User: The target is a stress-response A/B barrel domain-containing protein from leotiomyceta.

Target sequence: MVVYHIVLLQVKSGASPENVKNAISNIETLKDTCLHRDTGAPYMLSSVGGRDNSLEGLQNGITHVIVEQFHSEEDRQYYLKHEEGHKNFVKGLAGLVDKVQIVGFTPGVF

Starting antibody Fv, with heavy (HC) and light (LC) chains each numbered sequentially: VH: EVQLVESGGGLVQPGGSLRLSCAASGFPEDYLVIHWVRQAPGKGLEWVAKINTRRDKIYYADSVKGRFTISADTSKNTAYLQMNSLRAEDTAVYYCSRLTFDESGGLVQYWGQGTLVTVSS VL: DIQMTQSPSSLSASVGDRVTITCRASQDSDDDVAWYQQKPGKAPKLLIYSDTVLYSGVPSRFSGSRSGTDFTLTISSLQPEDFATYYCQQSSDNQLKTFGQGTKVEIK

Co-folded model of the target and the binder:
């Protein structure tokens, strides 16, 4: 079943806007560049990110959001455990963020 | 028809050489990710080597490192296992295998039928 | 190299029995385990991958589990077609695909 992986970031107030933009925009390339080691094929359904633009004032310090979608829990676990694109993304956040929250869900499971 | 076919097995003396082929037909991919797995008569499965031509990665089991060379010709959709300095313990049926995703992202595994290598004086 | 020690090496059981096969990895790691079935003269057939996931078309009587370095394949109600040899396989971050020694399941 399709699963979602959501990363909520609070970017440091002093962080370089260019470095933040570069780190976040690289997320959108992952759908095409992350290739499964066993099949050689792409396995992510989507990988998108952006700056918070909510109007309610309830973002609780979150400044940026990344949303990733996988065909299955197995593909999400592969991404988290083995994917170099994920490891490089995590490394690229070093020094840029005050807070990281991670949540995930399967649509329709309450 | 989507399939993997091994060839090149036979009888060889200790110290000799053989080259195995794994022909991949009917796959839409223009790259190869192929494993070699062997099984000695009456024994279990042993992973031997892997090639991934899309990421330029090659791996070997310690038991064959330095004696076997895996390669591929993607224009022919064929992987090869060059086996040198063969020993009696290399006697086995050699399989090639491949994993793919179907259109729904489901995992699909393929095996060839195997080719027998006998190392005997 | 990580070694996978599989037990038992063989067992005899009756149709309807619950059968349990165990593999132990020589080192603790994050690597996934797969389970294969092989009948004489045939290539192996994937049953379980990623420790617990049923391969497409595999009956639900097959299940996999993990506890630390111990991995288990369970057949909840053995059927006549389940006479075969079973192998575990560990994949690692270094692409090593180590197999257990196998378990032969014989039907009484």
């Amino acid at each position: 079943m399709v699963v979602y992986h959501i990363v909520l970031l609070q970017v440091k107030s002093g962080a370089s806007p260019e470095n933040v933009k570069n780190a976040i925009s690289n997320i959108e390339t992952l759908k095409d560049t992350c290739l499964h080691r066993d099949t050689g094929a792409p396995y992510m359904l989507s990988s998108v990110g952006g700056r918070d633009n909510s109007l309610e004032g309830l973002q609780n310090g979150i400044t940026h959001v990344i949303v990733e979608q996988f065909h299955s829990e197995e593909d999400r676990q592969y991404y988290l455990k083995h994917e170099e694109g994920h490891k490089n993304f995590v490394k690229g956040l070093a020094g840029l963020v005050d807070k990281v929250q991670i949540v995930g869900f399967t649509p329709g499971v309450f | 028809e989507v399939q993997l076919v091994e060839s090149g097995g036979g009888l060889v003396q200790p110290g000799g050489s053989l080259r195995l082929s794994c022909a991949a037909s009917g796959f839409p991919e223009d790259y190869l990710v192929i494993h070699w797995v062997r099984q000695a008569p009456g024994k279990g499965l042993e992973w031997v080597a892997k090639i991934n031509t899309r990421r330029d990665k090659i791996y070997y089991a310690d038991s064959v490192k330095g004696r076997f060379t895996i390669s591929a010709d993607t224009s022919k959709n064929t992987a090869y296992l060059q086996m040198n300095s063969l020993r009696a313990e290399d006697t086995a049926v050699y399989y090639c295998s491949r994993l793919t995703f179907d259109e729904s992202g489901g995992l699909v595994q393929y095996w060839g039928q195997g080719t027998l290598v006998t190392v005997s004086s | 190299d990580i070694q996978m020690t599989q037990s038992p090496s063989s067992l005899s059981a009756s149709v309807g029995d619950r059968v349990t096969i165990t593999c132990r990895a020589s080192q603790d790691s994050d690597d996934d385990v797969a389970w294969y079935q092989q009948k004489p003269g045939k290539a192996p057939k994937l049953l379980i991958y990623s420790d617990t996931v049923l391969y497409s078309g595999v009956p639900s009587r097959f299940s996999g589990s993990r506890s630390g370095t111990d991995f288990t394949l369970t057949i909840s109600s053995l059927q006549p077609e389940d006479f075969a040899t079973y192998y575990c396989q560990q994949s690692s971050d270094n692409q090593l695909k180590t197999f257990g020694q196998g378990t032969k399941v014989e039907i009484k």

Advisor: All structures and binding changes here are computed predictions, not experimental observations.

User: The first trial is LC Tyr49→Gly, at a framework tyrosine that grazes target Glu74. Is binding preserved, improved, or reduced?

Advisor: Reduced, by prediction, so the starting sequence remains the working design. The variant has no reliable pose. So faint a contact hardly explains that, though the ring may support neighbouring loops.

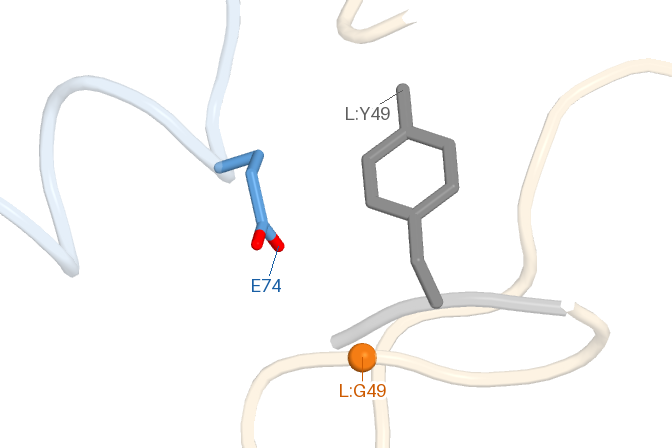
LC Tyr49→Gly near target Glu74, with the old side chain gray, the new one orange and the target blue. Here and below, any dashes link polar atoms that lie close in one sampled model; a bond that most other predictions lack is treated as absent in the text.

User: HC Ser104, in CDR-H3, hydrogen-bonds through its backbone to target His71. Is binding enhanced by HC Ser104→Asp?

Advisor: Yes, predicted binding is enhanced, and this becomes the working design. Aspartate keeps the same backbone bond, so the contacts don't explain the gain.

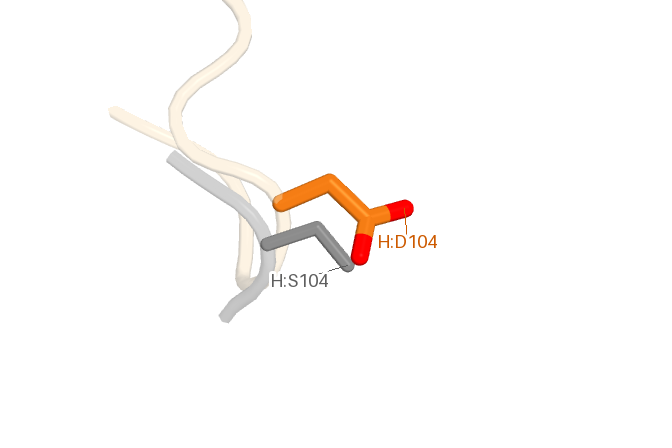
HC Ser104→Asp, with no target residue near enough to draw.

User: HC Leu99 in CDR-H3 rests against target Asp38, and LC Lys97 in CDR-L3 forms a salt bridge with it. Would HC Leu99→Tyr + LC Lys97→Tyr tighten or loosen the grip?

Advisor: Tighten it, the model predicts, and both carry forward. HC Tyr99 lies against target Asp38 and Thr39, while LC Tyr97 only brushes target Arg37 and Asp38. Broader packing may outweigh the lost salt bridge, but neither change can take the credit alone.

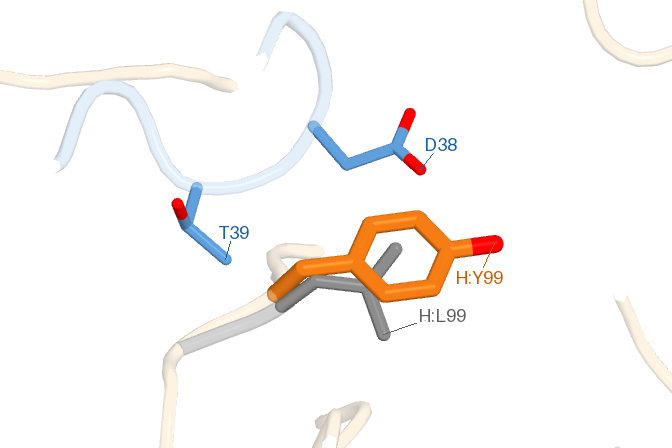
HC Leu99→Tyr beside target Asp38 and Thr39.

User: In CDR-L1, LC Asp30 lightly touches target Lys81 and His82, and LC Asp31 skims target Arg37 and His82. What's LC Asp30→Thr + LC Asp31→Gln likely to do to binding?

Advisor: Likely enhance it, and both join the working design. LC Thr30 packs against target Lys81, and the backbone of LC Gln31 hydrogen-bonds to that lysine. Target Asp38 gains packing from HC Val33 and a salt bridge from HC Lys50. Target Arg37 loses a salt bridge from LC Asp32, and LC Ser91 now bonds to it by side chain instead of backbone. Thinning a crowded run of aspartates may let the loop settle closer.

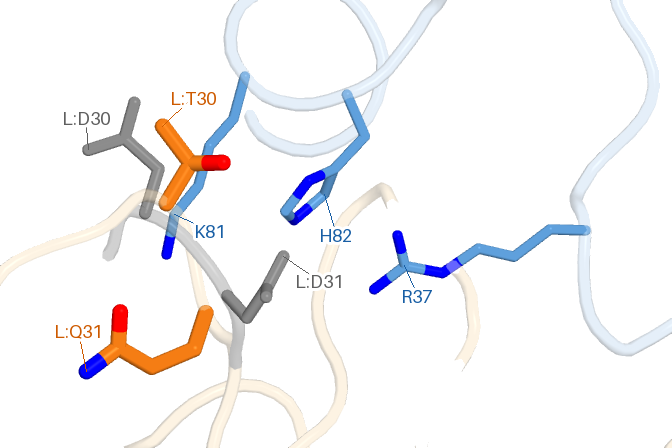
LC Asp30→Thr + LC Asp31→Gln near target Arg37, Lys81 and His82.

User: HC Arg55, in CDR-H2, hydrogen-bonds to the backbone of target Thr33 and leans on target Leu35. Gain, loss or no change from HC Arg55→His?

Advisor: A large predicted loss, so arginine stays. No dependable pose emerges. Histidine is probably too short to lie along the leucine and still reach the backbone.

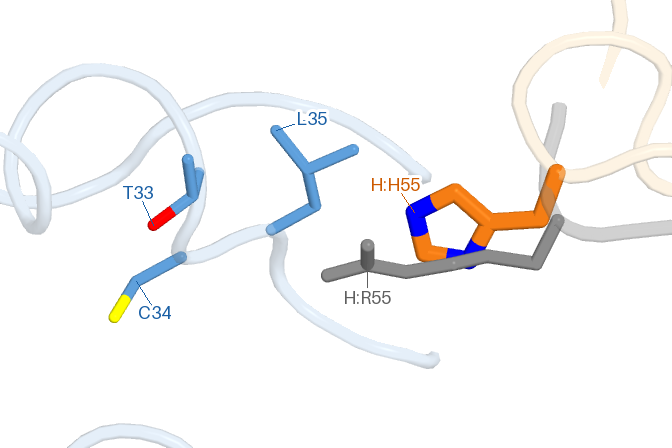
HC Arg55→His near target Thr33, Cys34 and Leu35.

User: HC Tyr31, in CDR-H1, covers target Thr39 and Gly40 and hydrogen-bonds to their backbone. LC Asp51, in CDR-L2, forms a salt bridge with target Lys81. Is binding preserved, improved, or reduced following HC Tyr31→Asn + LC Asp51→Gln?

Advisor: Sharply reduced in the prediction, and neither is kept. The model cannot place the variant with confidence. Losing the ring, the charge pair or both could be responsible.

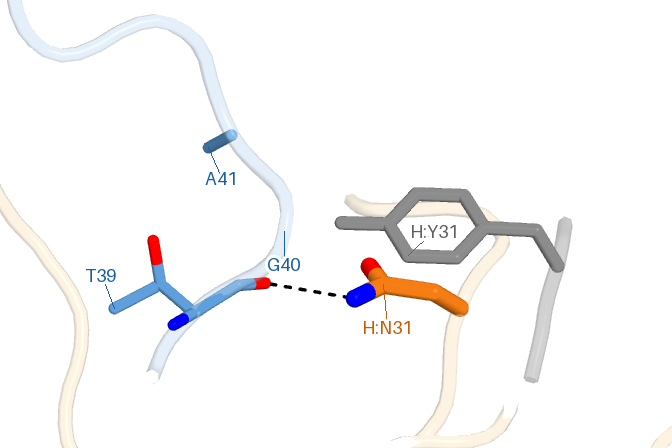
HC Tyr31→Asn beside target Thr39, Gly40 and Ala41.

User: LC Thr30 sits against target Lys81, and in the working design LC Tyr97 now hydrogen-bonds to target Asp38. Is binding enhanced by LC Thr30→Tyr + LC Tyr97→Ile?

Advisor: No, it is predicted to be greatly diminished, and both are dropped. The pose is uncertain. A ring at LC position 30 may crowd the lysine, and isoleucine has no hydroxyl to offer the aspartate, but the effects can't be separated.

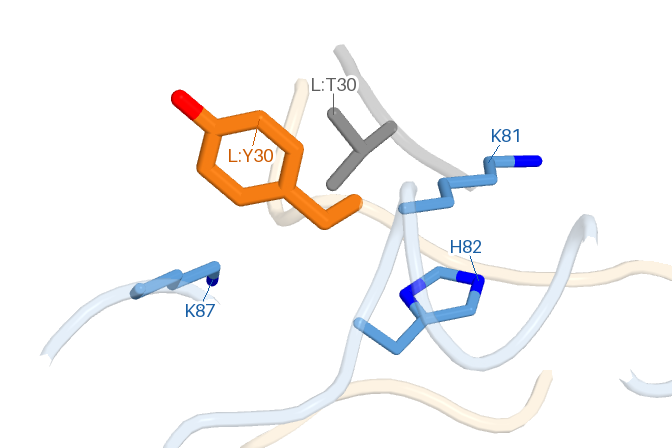
LC Thr30→Tyr near target Lys81, His82 and Lys87.

User: HC Leu107 in CDR-H3 brushes target His36 and Thr39, and the backbone of LC Ser92 in CDR-L3 hydrogen-bonds to target Arg37. Would HC Leu107→Ser + LC Ser92→Gln tighten or loosen the grip?

Advisor: Loosen it considerably, by prediction, so the working design stands. There is no trustworthy pose. Serine gives up nonpolar bulk, while glutamine may be too large for its place in CDR-L3.

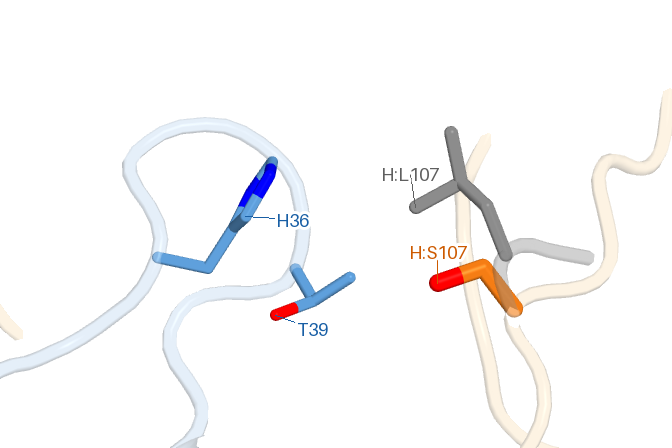
HC Leu107→Ser, laid onto the earlier design's pose, near target His36 and Thr39.

User: What's HC Tyr31→Asn + HC Arg55→Ser likely to do? The tyrosine holds target Thr39 and Gly40, and the arginine holds target Thr33 and Leu35.

Advisor: Likely diminish binding severely, and neither carries forward. No convincing pose is found. Both changes shorten side chains that combine packing with bonds to the target's backbone, which plausibly loosens this whole stretch. The tyrosine's own share remains unknown.

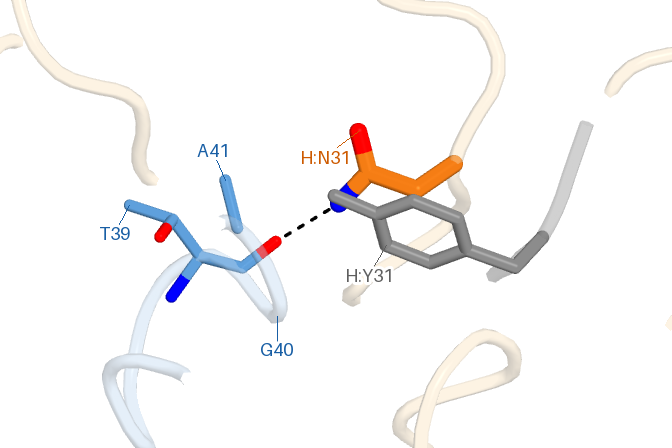
HC Tyr31→Asn next to target Thr39, Gly40 and Ala41.

User: Gain, loss or no change from LC Thr30→Asn, where the threonine packs against target Lys81?

Advisor: A predicted gain, and it enters the working design. Asparagine keeps the packing and adds a hydrogen bond to the backbone of target Lys81. Its amide can donate to a backbone carbonyl, as the original aspartate's carboxylate cannot, and probably reaches better than threonine's hydroxyl.

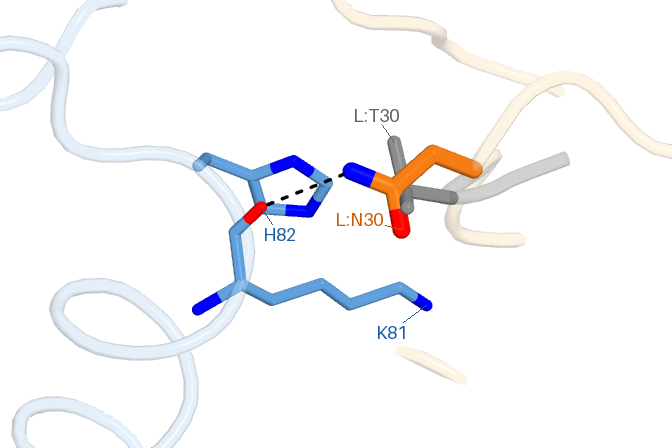
LC Thr30→Asn beside target Lys81 and His82.

User: Is binding preserved, improved, or reduced following HC Arg55→Ser + LC Asn30→His? The arginine contacts target Thr33 and Leu35, and the asparagine packs and bonds at target Lys81.

Advisor: Much reduced, the model predicts, so both are discarded. The binder's placement is unreliable. Losing the arginine's reach could be enough, so this says little about histidine at LC position 30.

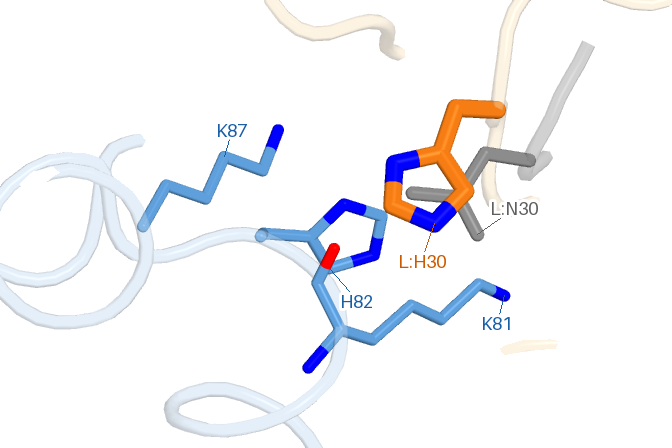
LC Asn30→His near target Lys81, His82 and Lys87.

User: Is binding enhanced by LC Ser92→Ile, at the serine whose backbone bonds to target Arg37?

Advisor: No, predicted binding is heavily diminished, and serine stays. No firm pose results. Isoleucine has the same backbone atoms, so its branched bulk may distort the loop that presents them. A need for a small residue would also fit the earlier glutamine variant.

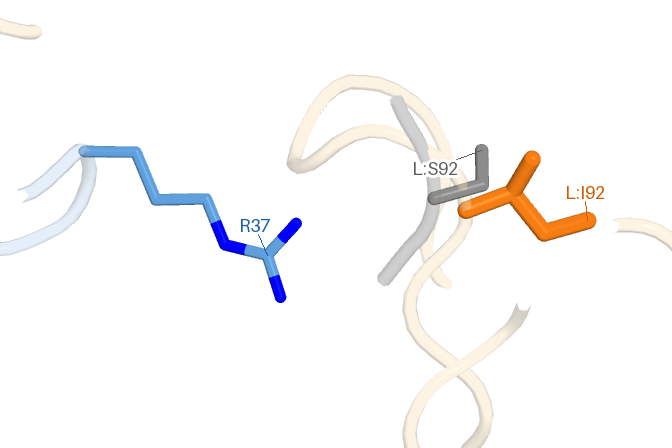
LC Ser92→Ile beside target Arg37.

User: HC Val33 in CDR-H1 packs against target Asp38. HC Arg54 in CDR-H2 lies on target Leu35 and hydrogen-bonds to the backbone of target Gly40. Would HC Val33→Leu + HC Arg54→Tyr tighten or loosen the grip?

Advisor: Loosen it markedly, by prediction, and neither is adopted. HC Leu33 spreads across target Asp38, Thr39 and Gly40, while HC Tyr54 keeps the leucine contact but loses the bond. HC Tyr31 shifts toward target Ala41, giving up its Thr39 bond and its packing on Thr39 and Gly40. New bonds from HC His35 to the target's Asp38 backbone and from the LC Ser91 backbone to target Arg37 evidently don't compensate. The added bulk may displace HC Tyr31.

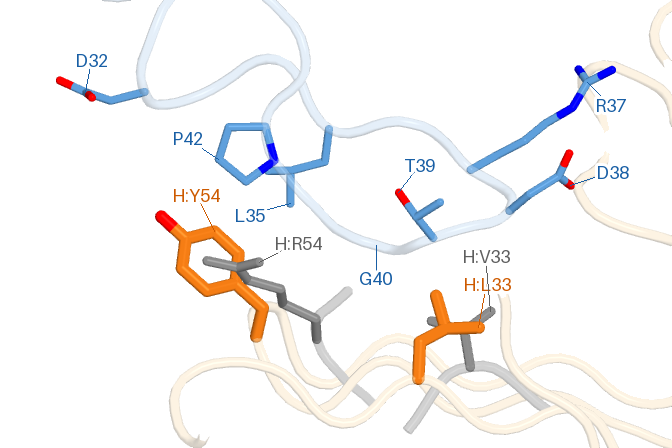
HC Val33→Leu + HC Arg54→Tyr around target Leu35, Asp38, Thr39 and Gly40.

User: HC Arg55 engages target Thr33 and Leu35, while HC Gly105 in CDR-H3 just skims target His71, Ser72 and Asp75. What's HC Arg55→Lys + HC Gly105→Ala likely to do?

Advisor: Likely diminish binding a great deal, so the working design holds. HC Lys55 still packs against target Leu35 but misses the Thr33 backbone, and HC Ala105 makes no lasting contact. HC Lys50 loses its salt bridge to target Asp38, and HC Phe101 slips off target His36 and Ala41. Lysine may be a poor substitute for arginine's forked tip, or alanine may reshape CDR-H3.

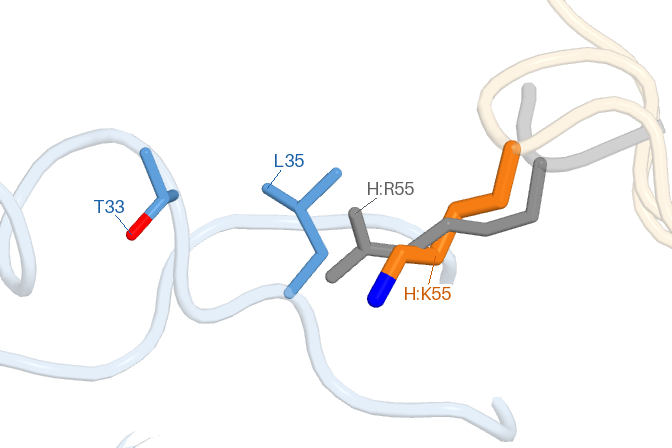
HC Arg55→Lys near target Thr33 and Leu35.

User: HC Glu103, in CDR-H3, has only a glancing contact with target His71. Gain, loss or no change from HC Glu103→Gln?

Advisor: Essentially no predicted change, and glutamate stays. Glutamine touches the histidine just as lightly, suggesting that the charge matters little here.

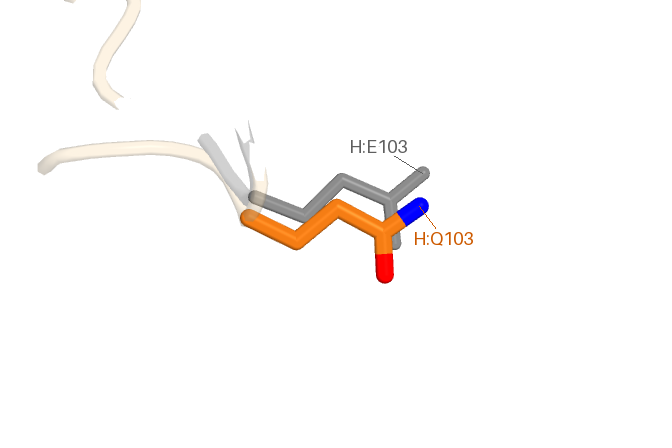
HC Glu103→Gln, with no target residue close enough to show.

User: Which design comes out best, and what does this target want?

Advisor: The best carries HC Leu99→Tyr + HC Ser104→Asp + LC Asp30→Asn + LC Asp31→Gln + LC Lys97→Tyr. It is predicted to bind far better than the start, with a confidently modelled interface.

Final sequence: VH: EVQLVESGGGLVQPGGSLRLSCAASGFPEDYLVIHWVRQAPGKGLEWVAKINTRRDKIYYADSVKGRFTISADTSKNTAYLQMNSLRAEDTAVYYCSRYTFDEDGGLVQYWGQGTLVTVSS VL: DIQMTQSPSSLSASVGDRVTITCRASQDSNQDVAWYQQKPGKAPKLLIYSDTVLYSGVPSRFSGSRSGTDFTLTISSLQPEDFATYYCQQSSDNQLYTFGQGTKVEIK

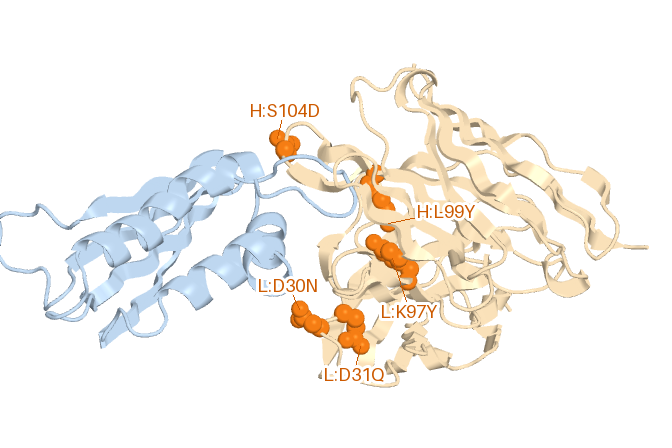
The final complex, with the target pale blue, the binder pale orange and the changed side chains as orange spheres.

The predictions favor holding the target's Leu35–Tyr43 loop with aromatics at HC Tyr31, Tyr99 and Phe101, and with long side chains that bond to the target's backbone at HC Arg54 and Arg55. Target Asp38 is met by the positive charge of HC Lys50 and the hydroxyl of LC Tyr97. Target Arg37 is met by small polar LC Ser91 and Ser92, and by acidic LC Asp93, which also pairs with target Lys87.

At the helical Lys81 and His82 of the target, they favor neutral amides at LC Asn30 and Gln31, alongside LC Asp32 and Asp51, whose negative charges pair with the lysine.

The clearest changes to avoid, each unfavorable on its own in the predictions, are histidine at HC Arg55, isoleucine at LC Ser92 and glycine at LC Tyr49. Shortening HC Tyr31, putting a ring at LC position 30 and enlarging HC Val33 also look risky, though that evidence comes only from paired changes.